Client: What is the target, and where does the binder sit?

Consultant: It is an antitoxin from Lacticaseibacillus, or possibly one domain of it. The site combines an exposed strand edge with a neighboring hydrophobic surface, bordered by lysines and arginines.

Client: Here is the target sequence: MDLEGKDFLTEPDIRPMSELRHYRKVLKDVVPGHPVILTKNGYGKYVILAIKDYRELMAIKRELEEDGKN

And the starting design, a 92-residue minibinder: SLDIVDEALLEWRNLPDGDNGTITVEKNGKTYYIDVDKKSKIAEFSVEDDDDDDDEDEFYVLVMDKGDDVDEDDYEDFRFIGEAIIKAIMEN

Modelled complex:
Amino acid sequence: MDLEGKDFLTEPDIRPMSELRHYRKVLKDVVPGHPVILTKNGYGKYVILAIKDYRELMAIKRELEEDGKN
Amino acid sequence: SLDIVDEALLEWRNLPDGDNGTITVEKNGKTYYIDVDKKSKIAEFSVEDDDDDDDEDEFYVLVMDKGDDVDEDDYEDFRFIGEAIIKAIMEN
């Protein structure tokens, strides 16, 4: 797959941090496969993601570090 | 009032760079964990029911994209976001 078509670049969910005043609406959308990026002053400063997504990323990172062996 | 988040904020402020901490609070038969890691700039928010099943996969991770410096606005942001996350967990 071409890098420009990866999930990170296809319609990321980016919201102003202030939307967390309505945390139920925001956090309902934070499910596996759907991280939510929070902006402050126009910058993506925080990401909230399901712990399953984080663990998957760390498993991939671990496999890449072992790659130097195979 | 969410004293859980205030305690985690205090621990995050007091951590040396490259260190971590865990805040544990029991409330209504549930145990809430806030794991802060200043080196990776990650906070994990989790809850353990007295059922003690594999509920860990339903929790949230907050990743903070802050360079080398953490200022007062970052701590206030952590309080704001952390309270939202914990409130969402407590309501489910």

How do they meet?

Consultant: The binder's fourth strand and flanking loops pair with the target backbone from Lys45 to Ile51, while its second helix lies across target Met17, Leu20, Tyr23 and Leu27. Every structure and outcome here is a computed estimate, plausible but unmeasured. Each candidate mutates the working design, the best binder so far.

Client: What happens with Phe59 to Ala, Val63 to Ala and Asp65 to Glu?

Consultant: Predicted binding is far weaker. The original residues form backbone hydrogen bonds with target Ile51, Val47 and Lys45, respectively, and the candidate has no reliable placement. Alanine can make the same bonds, but favors strands less than valine does, which may loosen the pairing.

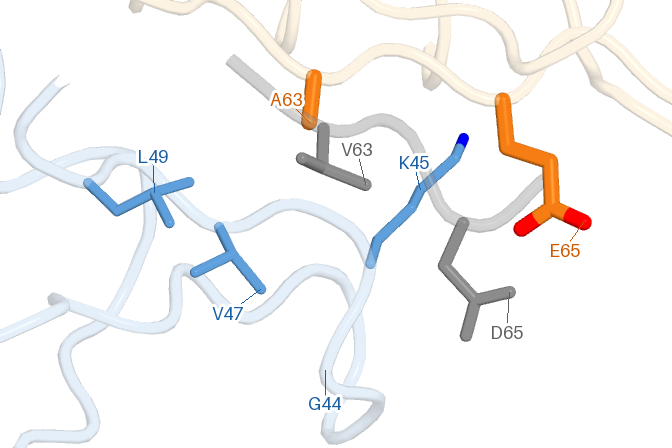
Val63 to Ala and Asp65 to Glu, overlaid on the earlier pose near target Lys45 and Val47, with old side chains gray, new ones orange and target residues blue. The close-ups each come from a single predicted structure, whose polar contacts are dashed; the description keeps to bonds found in a majority of the models.

Client: And Val63 to Leu, Asp77 to Phe and Ile85 to Phe?

Consultant: That ranks far worse. Binder Asp77 normally forms salt bridges with target Lys40 and Lys45 and a hydrogen bond with target Tyr46, none of which a phenyl ring can supply. Binder Ile85's place against target Leu27 and Ile48 might also be cramped for a ring, though the new pose is uncertain.

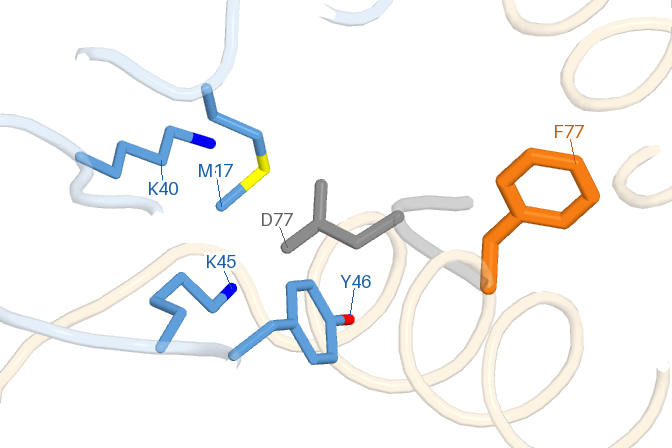
Asp77 to Phe, beside target Met17, Lys40, Lys45 and Tyr46.

Client: What about Glu44 to Ile, Val61 to Leu and Phe80 to His?

Consultant: This candidate is predicted to bind more weakly. Binder Ile44 gains packing against target Tyr54, but position 61 loses its backbone bond to target Leu49 and its packing there, now only grazing target Val47 and Ile48. Binder His80 lacks phenylalanine's contact with target Met17 and Leu20. The losses apparently outweigh the gain.

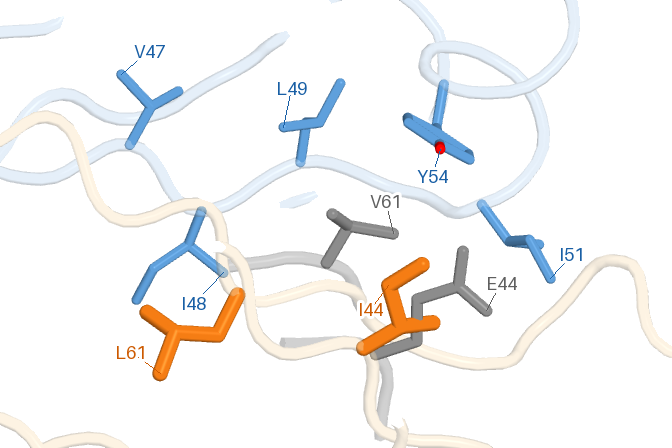
Val61 to Leu and Glu44 to Ile, with target Val47, Ile48, Leu49, Ile51 and Tyr54.

Client: How do Asp77 to Trp, Phe80 to Gln and Ile85 to Met fare?

Consultant: They are computed to be highly unfavorable. No dependable pose emerges. The binder's helix gives up an acid facing target Lys40 and Lys45, and puts a polar amide where a ring covers target Met17 and Leu20, so both charge pairing and burial may suffer.

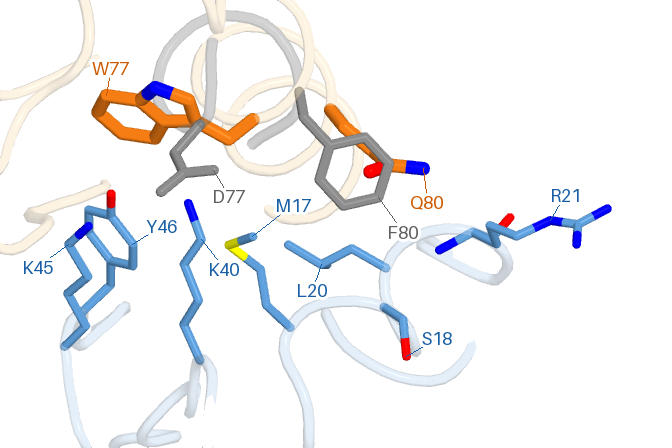
Asp77 to Trp and Phe80 to Gln, overlaid on the earlier pose near target Met17, Leu20, Lys40 and Tyr46.

Client: Take Ile42 to Lys, Asp65 to Ser, Asp77 to Glu and Ala88 to Gly.

Consultant: These are predicted to impair binding severely, leaving the placement unclear. Lysine brings charge to a contact with target Tyr54, and glycine removes the methyl facing target Tyr23 and Leu27 while making the helix more flexible. Binder Glu77 keeps its charge but reaches farther. Any of these could contribute.

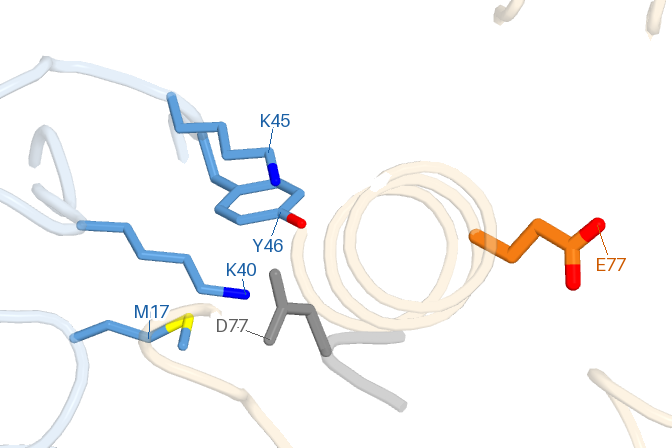
Asp77 to Glu, overlaid on the earlier pose near target Lys40, Lys45 and Tyr46.

Client: What of Leu62 to Trp, Val63 to Ile and Ala84 to Leu?

Consultant: The candidate ranks far worse. In the working design, Leu62 rests against target Tyr46, and Ala84 against target Leu20 and Tyr23. All the replacements are larger, so crowding somewhere is possible, but without a trustworthy pose the contacts cannot say where.

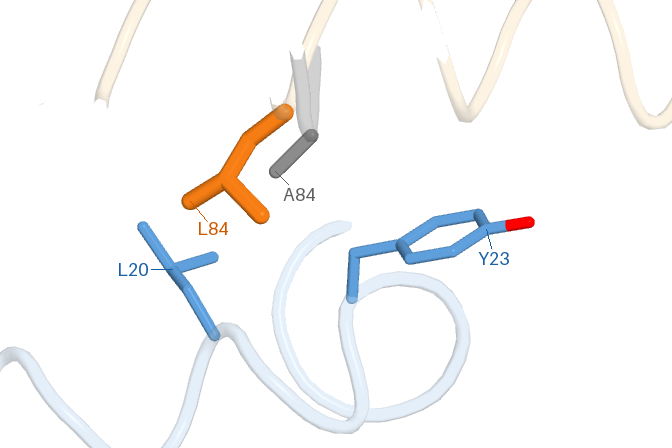
Ala84 to Leu, overlaid on the earlier pose near target Leu20 and Tyr23.

Client: And Val61 to Ala, Met64 to Gln, Ile81 to Asn and Glu91 to Met?

Consultant: Predicted binding is much weaker, with no settled arrangement. Binder Ile81 sits among target Met17, Leu20, Leu38, Tyr46 and Ile48, probably poor surroundings for a polar asparagine. Alanine also offers less surface to target Leu49, Ile51 and Tyr54, and methionine cannot keep the salt bridge to target Arg24.

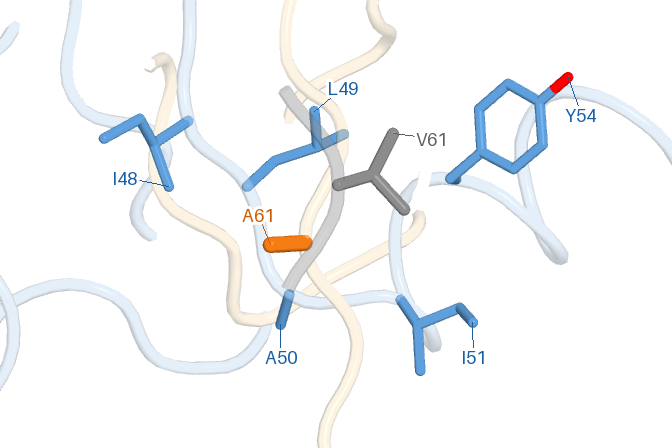
Val61 to Ala, overlaid on the earlier pose near target Leu49, Ile51 and Tyr54.

Client: What about Phe59 to Ser, Asp65 to Leu and Asp73 to Glu?

Consultant: This candidate is predicted to bind more tightly and becomes the working design. Binder Ser59 keeps the backbone bond to target Ile51 and now nestles against it. Binder Leu65 keeps its bond to target Lys45 and adds nonpolar contact with target Val47. Binder Glu73 forms a salt bridge with target Lys40, which the shorter aspartate scarcely reaches. All three carry forward, their separate contributions unknown.

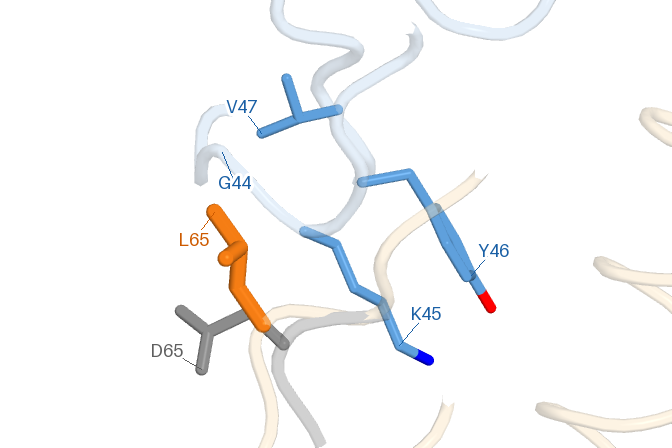
Asp65 to Leu, beside target Gly44, Lys45, Tyr46 and Val47.

Client: From there, what do Ser59 to Trp, Val63 to Phe, Asp74 to Val and Phe80 to Met do?

Consultant: They are computed to be strongly unfavorable. The binder's position becomes uncertain. Valine cannot replace binder Asp74's salt bridge to target Lys45, and large rings may disturb the backbone pairing with target Ile51 and Val47.

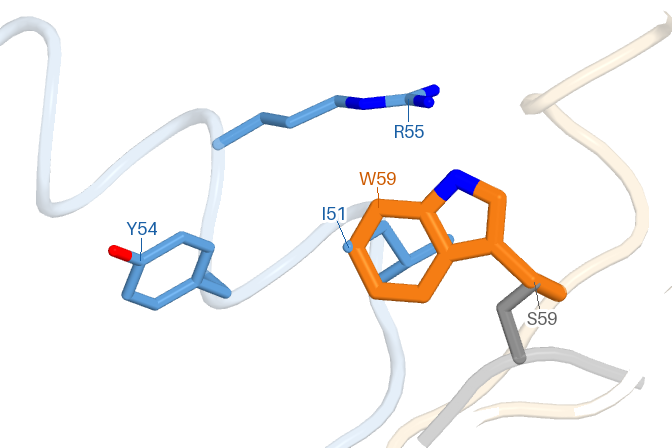
Ser59 to Trp, overlaid on the earlier pose near target Ile51, Tyr54 and Arg55.

Client: How about Tyr60 to Val, Glu73 to Trp and Phe80 to Leu?

Consultant: That ranks far worse. Binder Val60 still meets target Ile48 but falls short of target Leu27 and Val30. Tryptophan loses the salt bridge to target Lys40, and leucine only brushes target Met17 and Leu20. Gains elsewhere, including binder Asp74 pairing with target Lys40, apparently do not compensate.

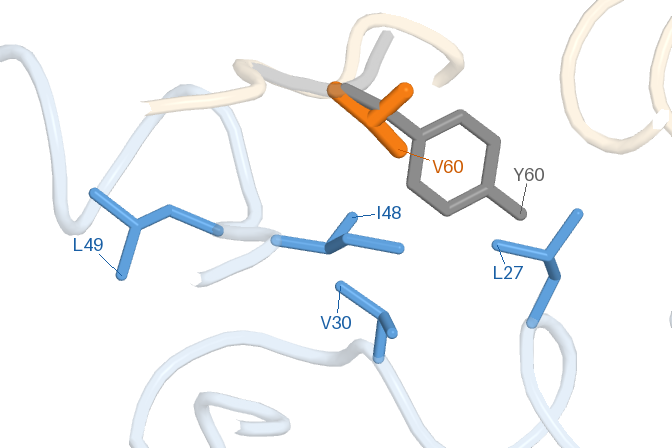
Tyr60 to Val, with target Leu27, Val30 and Ile48.

Client: And Val61 to Leu, Met64 to Pro, Asp77 to Glu and Glu91 to Leu?

Consultant: They are predicted to impair binding greatly, and no clear complex emerges. Binder Met64 lies against target Tyr46 from within the pairing strand, which proline's constrained backbone could distort. Binder Leu91 also lacks the acid that engages target Tyr23 and Arg24.

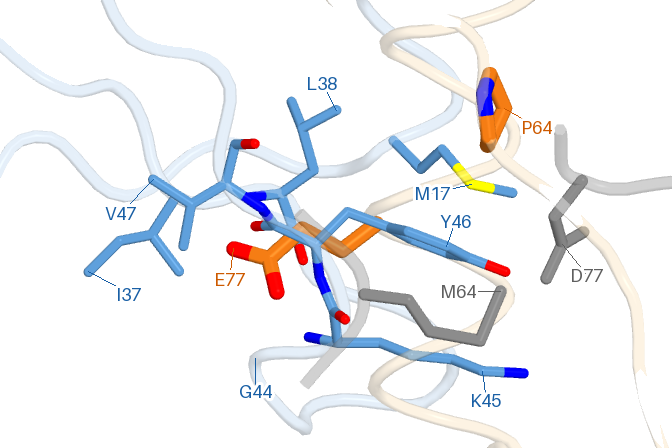
Asp77 to Glu and Met64 to Pro, overlaid on the earlier pose near target Met17, Lys45 and Tyr46.

Client: Consider Glu44 to Leu, Met64 to Leu, Asp74 to Lys and Asp77 to Asn.

Consultant: Predicted binding is far weaker. Binder Asp74 and Asp77 together engage target Lys40 and Lys45. Reversing one charge and neutralizing the other plausibly turns attraction into repulsion, although the candidate's pose is too doubtful to confirm it.

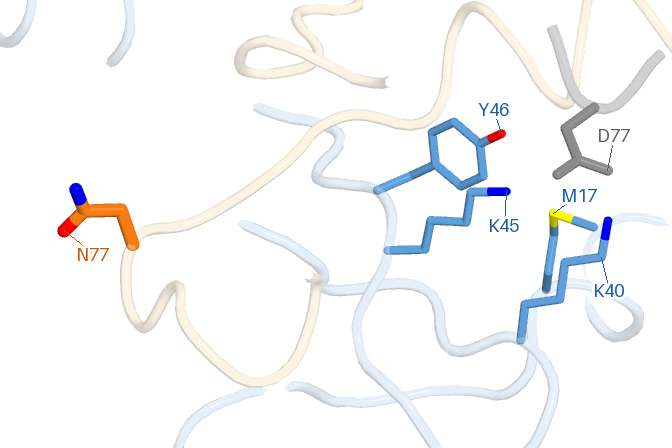
Asp77 to Asn, overlaid on the earlier pose near target Lys40, Lys45 and Tyr46.

Client: What happens with Ser59 to Asn, Leu65 to Ile and Glu73 to Leu?

Consultant: The candidate is predicted to bind much more weakly. The backbone bonds to target Ile51 and Lys45 survive, but binder Ile65 misses target Val47, binder Leu73 loses the salt bridge to target Lys40, and binder Ile81 slips off target Ile48. Backbone pairing alone seems insufficient.

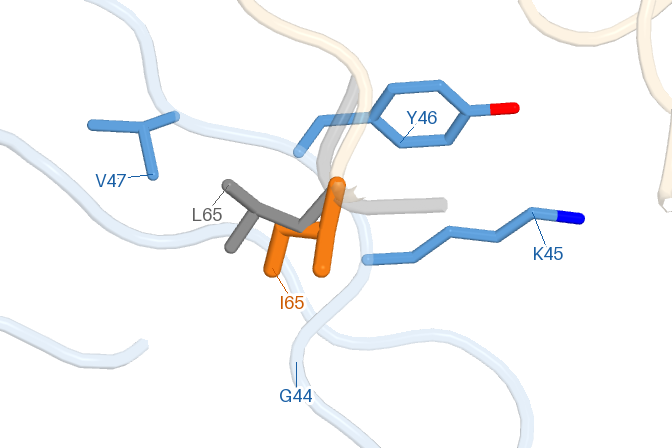
Leu65 to Ile, beside target Lys45, Tyr46 and Val47.

Client: And Tyr60 to Leu, Asp77 to Asn, Lys87 to Arg and Glu91 to Arg?

Consultant: This set is computed to be very unfavorable, with no credible placement. Binder Arg91 puts a positive charge where glutamate pairs with target Arg24, and binder Asn77 offers no charge to the target's lysines. Losing acids probably suits this basic rim poorly.

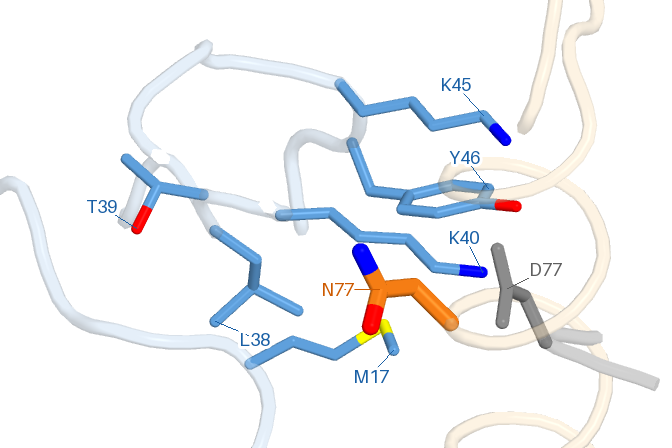
Asp77 to Asn, overlaid on the earlier pose near target Met17, Leu38, Lys40, Lys45 and Tyr46.

Client: What of Asp17 to Lys, Ile42 to Ser, Val63 to Ile and Met64 to Tyr?

Consultant: That candidate ranks far worse. Binder Asp17 has no lasting target contact to lose. Serine offers target Tyr54 less nonpolar surface, and tyrosine may fit against target Tyr46 less readily than flexible methionine. With the pose unresolved, the cause stays open.

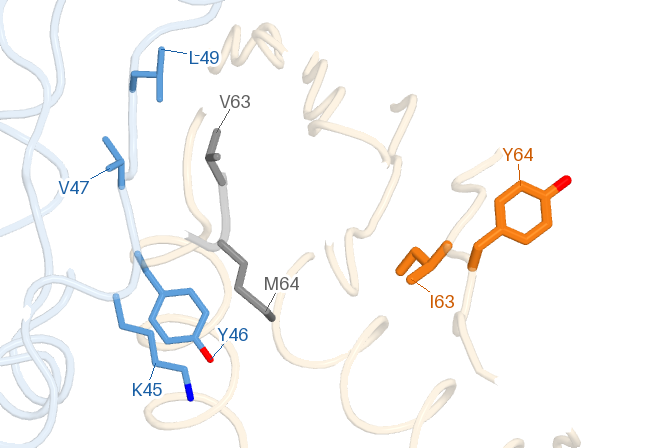
Val63 to Ile and Met64 to Tyr, overlaid on the earlier pose near target Tyr46 and Val47.

Client: How do Ile81 to Leu, Ala84 to Asn and Glu91 to Arg fare?

Consultant: They are predicted to impair binding sharply. The new contacts are uncertain, but leucine's different branching may fit poorly around target Leu38 and Ile48. Asparagine brings polarity toward target Leu20, and arginine again replaces the acid facing target Arg24.

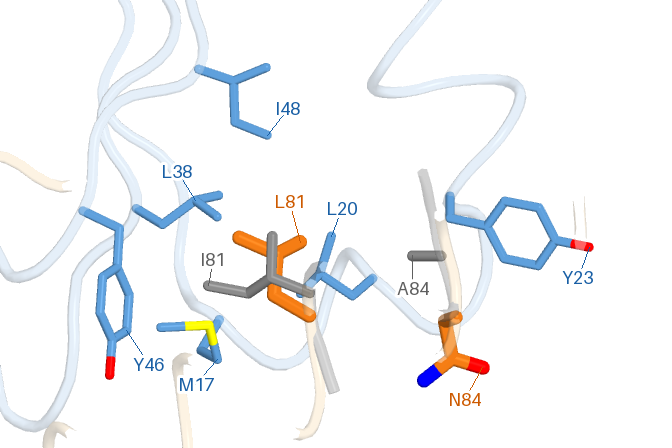
Ile81 to Leu and Ala84 to Asn, with target Leu20, Tyr23, Leu38 and Ile48.

Client: And Asp74 to Ser, Phe80 to Leu and Ala84 to Gln?

Consultant: Predicted binding is much weaker. Binder Ser74 makes a hydrogen bond to target Lys45 in place of a salt bridge. Binder Leu80 has no persistent contact, and binder Gln84 keeps target Tyr23 but loses target Leu20. Poorer coverage of that hydrophobic patch may be part of the cost.

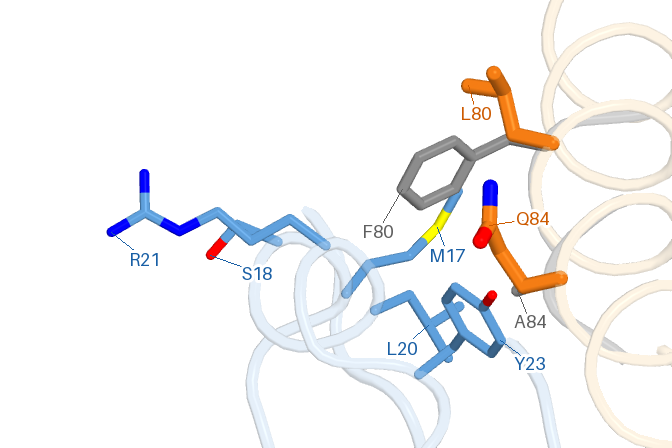
Ala84 to Gln and Phe80 to Leu, with target Met17, Leu20 and Tyr23.

Client: What about Asp51 to Asn, Glu58 to Tyr, Ala84 to Phe and Ala88 to Tyr?

Consultant: This ranks better, and all four enter the working design. Binder Phe84 lays a ring against target Leu20 and Tyr23, while binder Tyr88 extends alanine's contact with target Leu27 to target Tyr23 and Arg24. Binder Leu65 gains target Tyr46, though binder Tyr60 loses target Leu27. Binder Asn51 and Tyr58 make no consistent contact, so the helix rings are the likelier explanation, but neither is tested alone.

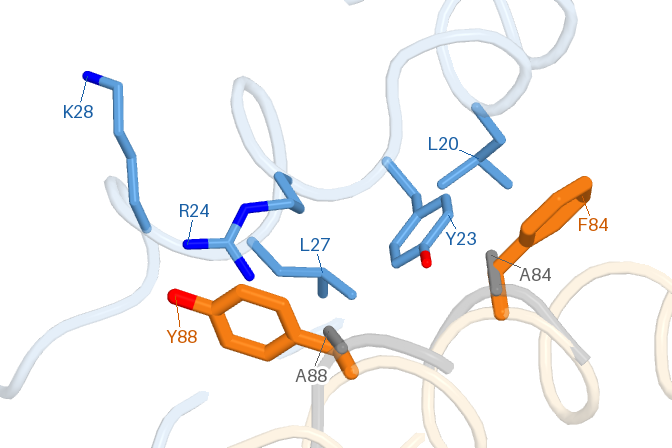
Ala84 to Phe and Ala88 to Tyr, with target Leu20, Tyr23, Arg24 and Leu27.

Client: And Ser46 to Leu, Lys87 to Tyr and Glu91 to Val?

Consultant: The candidate is predicted to bind far more weakly and cannot be placed reliably. Binder Ser46 only skims target Ile51, and binder Lys87 lies along target Tyr23. Valine cannot reproduce binder Glu91's hydrogen bond to that tyrosine or its salt bridge to target Arg24, a plausible part of the loss.

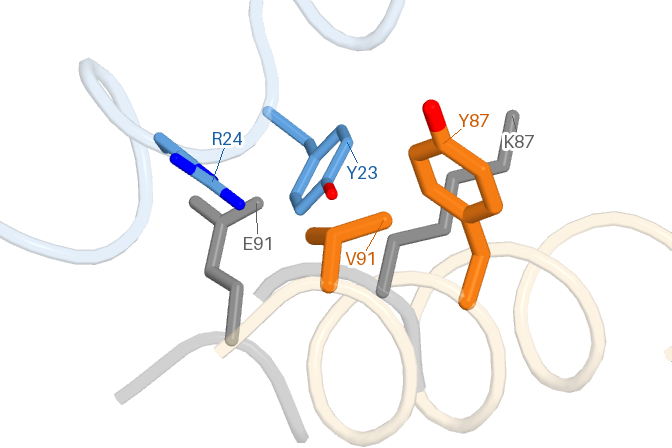
Glu91 to Val and Lys87 to Tyr, beside target Tyr23 and Arg24.

Client: Which design comes out best overall?

Consultant: The one carrying Asp51 to Asn, Glu58 to Tyr, Phe59 to Ser, Asp65 to Leu, Asp73 to Glu, Ala84 to Phe and Ala88 to Tyr. It ranks far better than the start, with a confidently predicted interface.

Its sequence is: SLDIVDEALLEWRNLPDGDNGTITVEKNGKTYYIDVDKKSKIAEFSVEDDNDDDDEDYSYVLVMLKGDDVDEEDYEDFRFIGEFIIKYIMEN

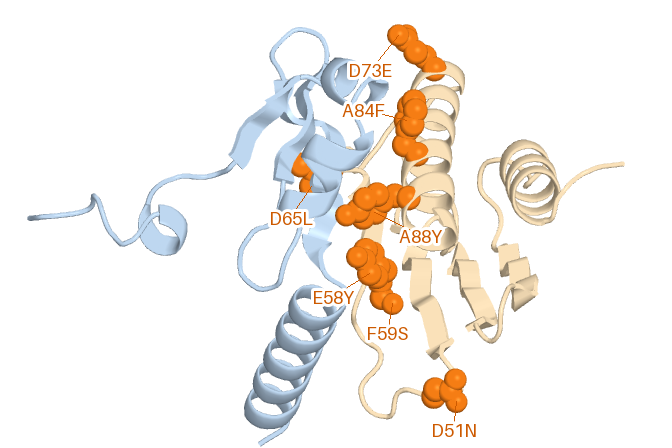
The whole final complex, target pale blue and binder pale orange, with side chains that differ from the start as orange spheres.

Client: So what does this target want from a binder?

Consultant: The mutations come in groups, so individual preferences are inferences. The predictions favor a strand paired with the target's edge through the backbone of binder residues 59, 61, 63 and 65. Serine suffices at 59, with valines at 61 and 63 and leucine at 65. Between them, binder Tyr60 covers target Val30 and Ile48, and binder Met64 meets target Tyr46.

On the binder's helix, they favor Ile81 and Ile85 at the hydrophobic center, with aromatic rings at 80, 84 and 88 spanning target Met17, Leu20, Tyr23 and Leu27. Acids complete the rim: binder Glu73, Asp74 and Asp77 toward target Lys40 and Lys45, and binder Glu91 toward target Arg24.

They disfavor combinations that remove or reverse those acids, put polar side chains on the helix's hydrophobic face, shrink binder Tyr60 or Phe80, or place proline in the strand. Even conservative replacements at binder Val61, Val63, Asp77 and Ile81 appear only in candidates with weaker predicted binding, so those are safest left alone.